Q: What surface does the binder cover on its target, a DUF3783 domain-containing protein from Eubacteriales? The binder is an 87-residue minibinder, and the target sequence may be just one domain.

Target: MKETVLLFNIPLRESRLKIGKALLPLNVTVKAVESKYYMESIGYLAGYKEMPAAGGTYDGNELEGEMIVMAGIHSAKVDLVLAALRKAGIPKSCLKAILTDTNRFWSAPRLYEELKKEHDTMSGI

Starting binder: MSKEKREKAFALGMRTLAETLKEFEEAVAKNGGNLKENRKDYHKKLNEMFNYLRVRFLDNDDEEIYLELKKIAKRVFKAAWKEVKSQ

Predicted complex (target, then binder):
């Protein structure tokens, strides 16, 4: 599997292009996920071949905010990816995750809710 | 930064460390004593933990919490790896 950055709910084309340009020197794959695919597991969207497609079309609500998932990124690159995202204009409020053995089975709405819960725990107290 | 926010952030990081360690232990159990596979899972899980800490704390300018949790994670995983090797 290639080092991949998945973009969720980043609707402006200019924003997606800025992200792509900022990440280009890092040789990572950038994939903007359309909301119709939000029922698929994050692992499937990241290109894990063992993950089956769910099939069908998601027609629920868009995520409440922006989300970015880093899959298979070497530890040496993670800080560079985060810095590049900031240079491309991604705010610190954007929820970000590393793909793990647990969350690779989750849908984008499920992952977003978990990240929001984490964020709210740190902020609400 | 309030002390309550720091305490809750630290608790979140420690919970995530415990979960990541549990995932490592489960992977070791599945590997059937294969040290090559155990070493692979050790590095994978430790790297996942470090990347989590970067994303949750370092990227949010919580460097002190990041460094503290990183130090603890190194110690915990080192002890876990020593246990695995002694089998």

A: It covers a strand around target Lys96 and Ile98, the following loop with Asp101, and the helical stretches bearing Ser75 to Leu82 and Glu118 to Met122. The binder's second helix makes most of the contacts, with help from its first. All structures and outcomes here are computer predictions, not measurements.

Q: Each variant is built on the best design so far, the parent sequence. Claim: p.Phe50Asp binds better than the parent. Agree or disagree?

A: Disagree; it is predicted to be about equal. Position 50 is in the binder's second helix, but neither the ring nor the acid keeps any contact with the target. The parent stays.

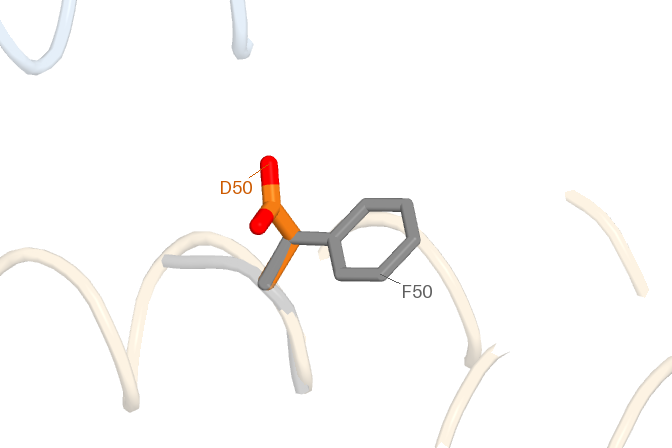
The p.Phe50Asp site, with no target residue near enough to draw; close-ups show old side chains in gray, new ones in orange and target residues in blue. Dashes in these pictures mark polar contacts in a single prediction; only those that persist from model to model count as bonds in the text.

Q: Following p.Asn51Tyr, how does the binder compare with the parent sequence?

A: It is predicted to bind far worse. Binder Asn51, in the second helix, hydrogen-bonds to target Ser75 and rests against Val78 and Ile98. Tyrosine yields no reliable model of the complex, so its contacts are unknown, but the ring may be too large for this space. It is dropped.

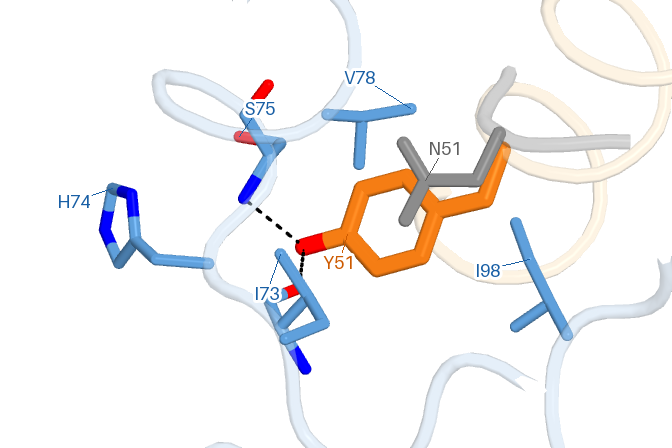
The p.Asn51Tyr substitution with target Ile73, His74, Ser75, Val78 and Ile98.

Q: Is p.Leu12Ile + p.Arg54Lys worse at binding than the parent sequence?

A: No, it is predicted to be better, and it becomes the parent. In the first helix, Ile12 keeps leucine's contacts with target Glu118 and Met122 and adds Thr121. In the second, Lys54 keeps arginine's contact with Val78 and salt bridge to Asp79, and adds a hydrogen bond to the Ser75 backbone. Both preserve the chemistry while changing the shape, and neither can be credited alone.

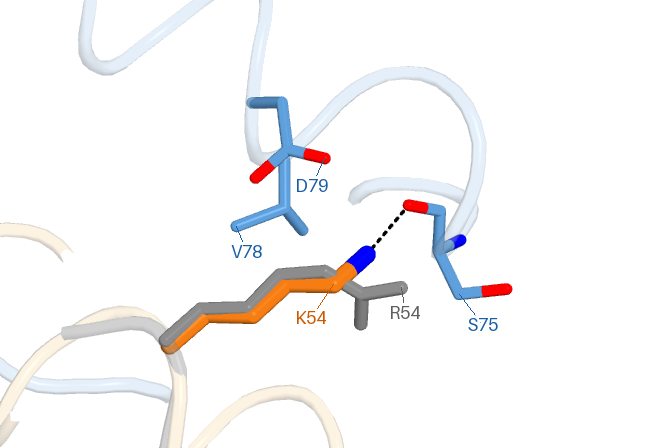
The p.Arg54Lys substitution with target Ser75, Val78 and Asp79.

Q: Where does p.Asp62Tyr stand relative to the parent sequence?

A: Far ahead in predicted binding, so it is carried forward. Asp62, in a binder loop, has no lasting contact with the target. Tyr62 lies against target Met122 and hydrogen-bonds to its backbone. An aromatic ring suits methionine's nonpolar side chain, and this added grip probably outweighs losses elsewhere, including binder Lys54's bond to Ser75.

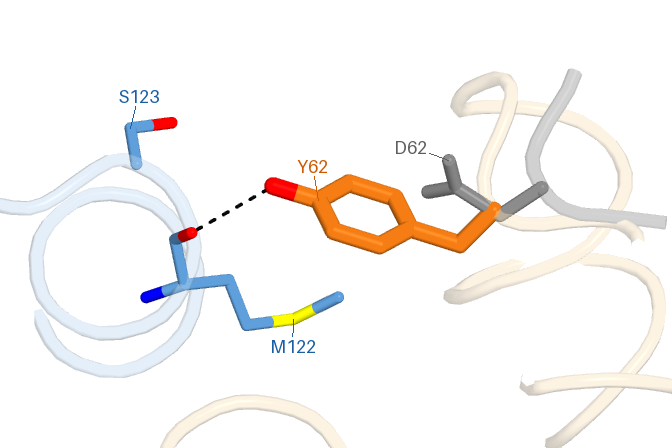
The p.Asp62Tyr substitution with target Met122 and Ser123.

Q: Would p.Asn47Asp be a gain or a loss for binding?

A: Neither, by prediction. In this parent, Asn47 of the second helix only grazes target Ser75, and the similarly shaped aspartate does the same. The parent is unchanged.

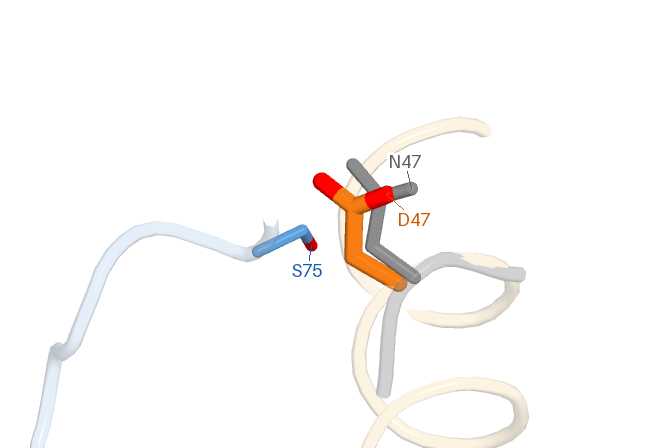
The p.Asn47Asp substitution with target Ser75.

Q: Does p.Ile12Lys improve affinity for the target?

A: No, predicted affinity drops sharply. Binder Ile12 sits against target Glu118, Thr121 and Met122, whereas lysine touches only Glu118 and forms no salt bridge with it. Despite the nearby acid, this spot appears to need nonpolar packing. Isoleucine stays.

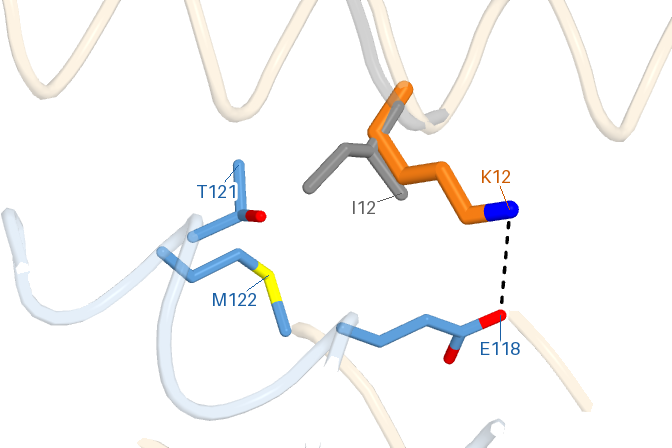
The p.Ile12Lys substitution with target Glu118, Thr121 and Met122.

Q: Claim: p.Asp59Trp is a better binder than the parent sequence. Agree or disagree?

A: Disagree; it is predicted to bind far worse. Asp59, in the second helix, touches target Leu82 and forms salt bridges with Arg86 and Lys96. Tryptophan spreads over those residues plus Leu85 and Lys92, and its backbone hydrogen-bonds to Arg86, but the salt bridges are gone. Wider contact seems a poor exchange for a negative charge on this basic patch, and Asp59 is kept.

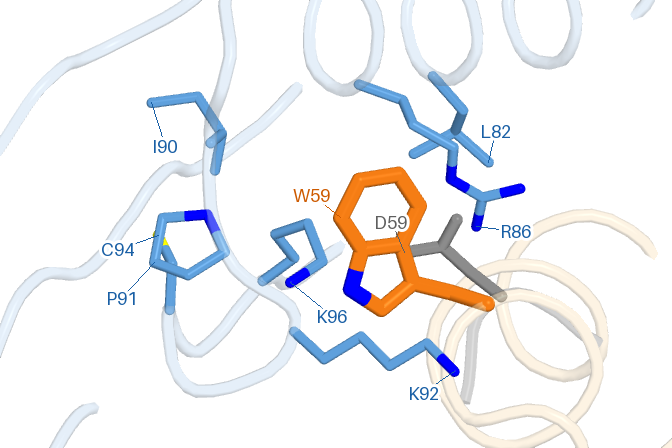
The p.Asp59Trp substitution with target residues including Leu82, Arg86, Lys92 and Lys96.

Q: Following p.Glu23His + p.Asp59Trp, how does binding compare with the parent's?

A: It is far weaker in the prediction, and neither substitution is kept. Glu23, in the first helix, hydrogen-bonds to target Thr102 while sitting near the like-charged Asp101. Histidine removes that charge pairing but merely touches Thr102. Trp59 again gives up the salt bridges, and since it does so badly alone, histidine's own effect cannot be judged.

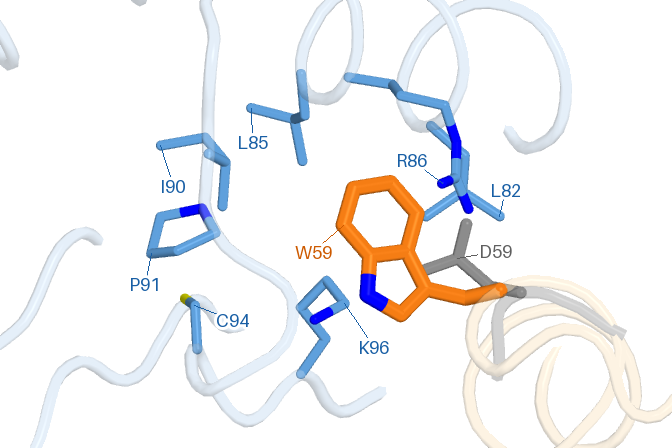
The p.Asp59Trp substitution in the double variant, with target residues including Leu82, Leu85, Arg86 and Lys96.

Q: Is p.Asn51Ala worse at binding than the parent sequence?

A: No, it is predicted to be better, and it becomes the parent. Alanine gives up the hydrogen bond to target Ser75 and the contact with Val78, but still fits against Ser75 and Ile98. Meanwhile binder Asn47, a helical turn away, now touches target His74 and hydrogen-bonds to Ser75's side chain and backbone. A small residue at 51 may let the helix settle closer, which would also fit the tyrosine result.

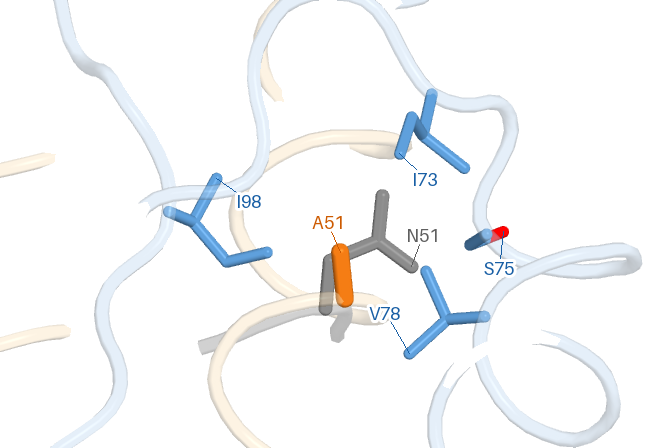
The p.Asn51Ala substitution with target Ile73, Ser75, Val78 and Ile98.

Q: Where does p.Glu23Gln stand relative to the parent sequence?

A: Level with it in predicted binding. Binder Glu23 now hydrogen-bonds to both the side chain and backbone of target Thr102. Glutamine keeps the side-chain bond, loses the backbone one and removes the like charge beside Asp101. Those effects may cancel. Glu23 stays.

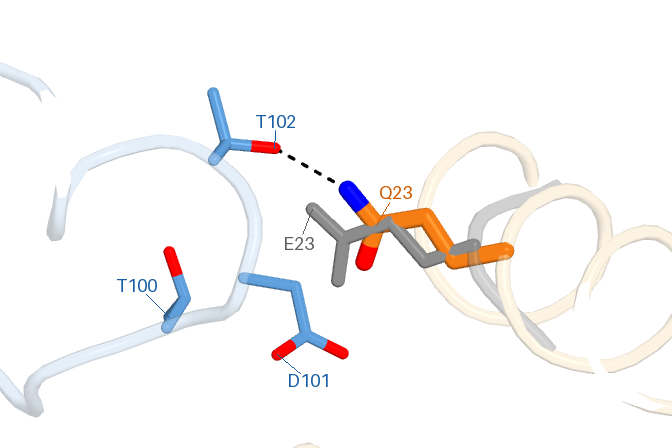
The p.Glu23Gln substitution with target Thr100, Asp101 and Thr102.

Q: Would p.Arg56Phe be a gain or a loss?

A: A predicted loss. Arg56, in the second helix, forms a salt bridge with target Glu118, hydrogen-bonds to the Lys96 backbone and leans on Met122. Phenylalanine touches Glu118, His119 and Met122 but can make neither polar link, and binder Tyr52 also loses its hydrogen bond to Glu118. The missing polar links probably explain the decline, and arginine remains.

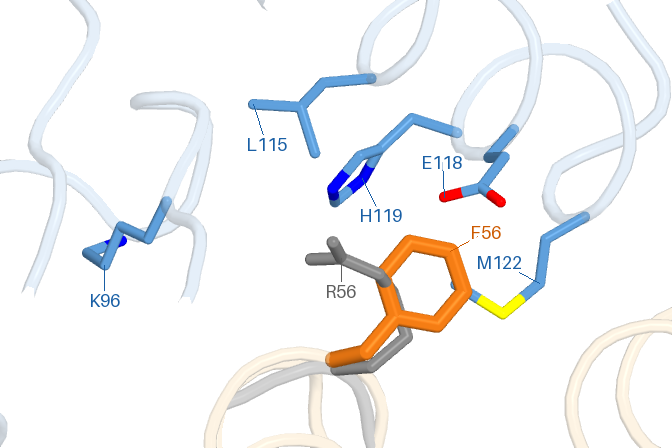
The p.Arg56Phe substitution with target Lys96, Leu115, Glu118, His119 and Met122.

Q: With Ala51 in the parent, does p.Asn47Asp improve affinity?

A: No, predicted affinity is steady. Position 47 is now well engaged, but aspartate reproduces asparagine's contact with target His74 and its hydrogen bonds to Ser75. Shape and hydrogen bonding seem to matter more here than charge. Asn47 stays.

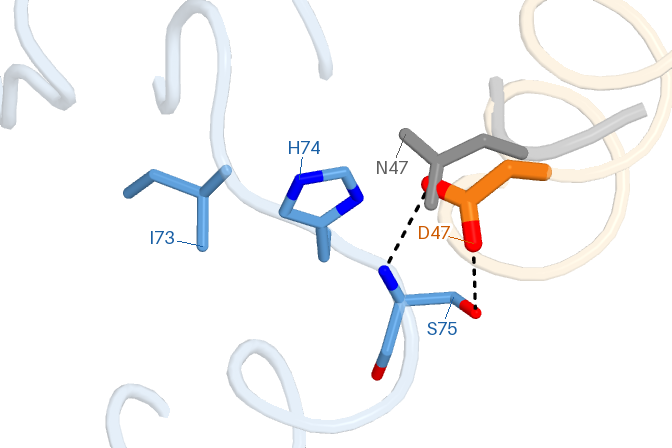
The p.Asn47Asp substitution with target Ile73, His74 and Ser75.

Q: Claim: p.Asn47His + p.Lys54Arg binds better than the parent sequence. Agree or disagree?

A: Disagree; predicted binding is far worse, and the pair is discarded. His47 still touches target Ser75 but loses the hydrogen bonds and the His74 contact. Arg54 keeps the salt bridge to Asp79 but lacks the bond to the Ser75 backbone that lysine makes in this parent. Binder Ala51 also parts from Ser75. A looser hold on that serine is a likely cause, though the two substitutions' shares cannot be separated.

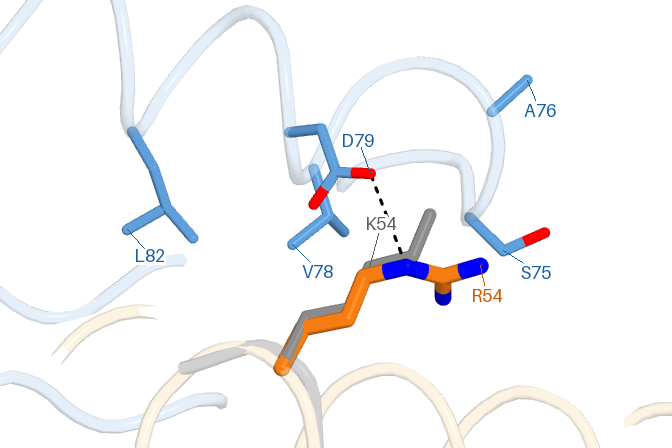
The p.Lys54Arg substitution with target residues including Ser75, Val78 and Asp79.

Q: Following p.Glu23Tyr, how does the binder compare with the parent sequence?

A: It is expected to bind far worse. The hydrogen bonds to target Thr102 vanish, and tyrosine finds no stable contact in their place. Since glutamine is tolerated, the trouble is probably the lost bonding or the ring's bulk, more than the lost charge. The parent stands.

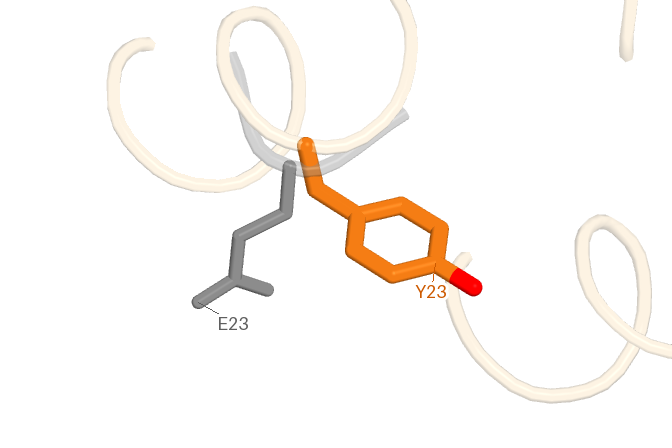
The p.Glu23Tyr site, with the old binder laid onto the new pose and no target residue near enough to draw.

Q: Is p.Lys8Arg worse at binding than the parent sequence?

A: No, it is predicted to be equivalent. Lys8, in the first helix, rests on target Thr121. Arginine hydrogen-bonds to the backbones of Thr121 and Met122 and touches Gly124, but binder Tyr62 loses its own bond to the Met122 backbone. This looks like an even trade, and Lys8 stays.

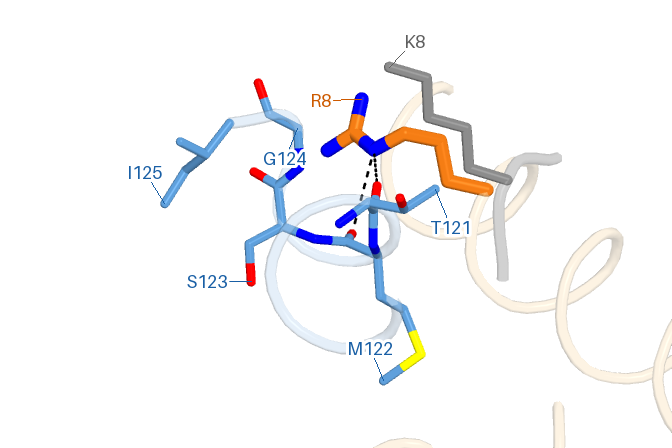
The p.Lys8Arg substitution with target residues Thr121 through Ile125.

Q: Where does p.Phe57Leu stand relative to the parent sequence?

A: Level, as modelled. Phenylalanine and leucine at this second-helix position both contact target Met122, so a nonpolar side chain seems sufficient without a ring. Phe57 is retained.

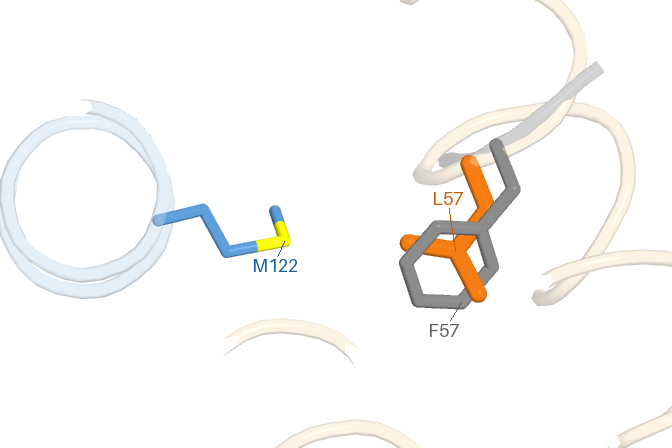
The p.Phe57Leu substitution with target Met122.

Q: Would p.Glu4Pro be a gain or a loss?

A: A predicted loss, so it is not kept. Neither residue holds a contact with the target, so the interface does not explain the result. Proline lacks a backbone amide hydrogen and might disturb the start of the binder's first helix.

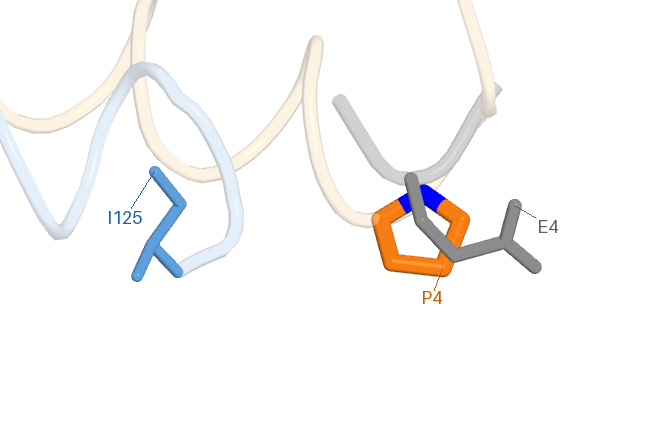
The p.Glu4Pro substitution with target Ile125.

Q: Which design comes out best overall?

A: The one carrying p.Leu12Ile + p.Asn51Ala + p.Arg54Lys + p.Asp62Tyr. It is predicted to bind far better than the starting binder, and its interface is modelled with confidence.

Final binder: MSKEKREKAFAIGMRTLAETLKEFEEAVAKNGGNLKENRKDYHKKLNEMFAYLKVRFLDNDYEEIYLELKKIAKRVFKAAWKEVKSQ

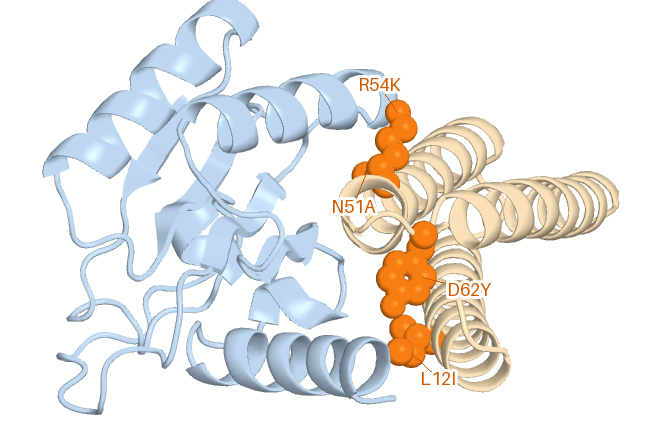
The final complex, with the target in pale blue, the binder in pale orange and side chains that differ from the start as orange spheres.

Q: What does this target want from a binder?

A: The predictions favor nonpolar cover for target Met122, from binder Ile12, Phe or Leu at 57, and Tyr62, which also bonds to its backbone. Around target Ser75, they favor a small Ala51 flanked by hydrogen-bonding partners: Asn or Asp at 47, and Lys54, although position 54 is never varied alone. Target Thr102 is suited by Glu or Gln at binder position 23.

They also favor matched charges, with binder Arg56 against target Glu118 and binder Asp59 against the basic patch around Lys96. Binder Val55 on target Ile98, Lys44 and Lys45 on Asp101, and Asp61 on Lys92 contribute contacts too, but are untested.

The predictions argue against tyrosine at binder positions 23 and 51, aromatic rings in place of the charges at 56 and 59, lysine at 12, proline at 4, and His47 combined with Arg54.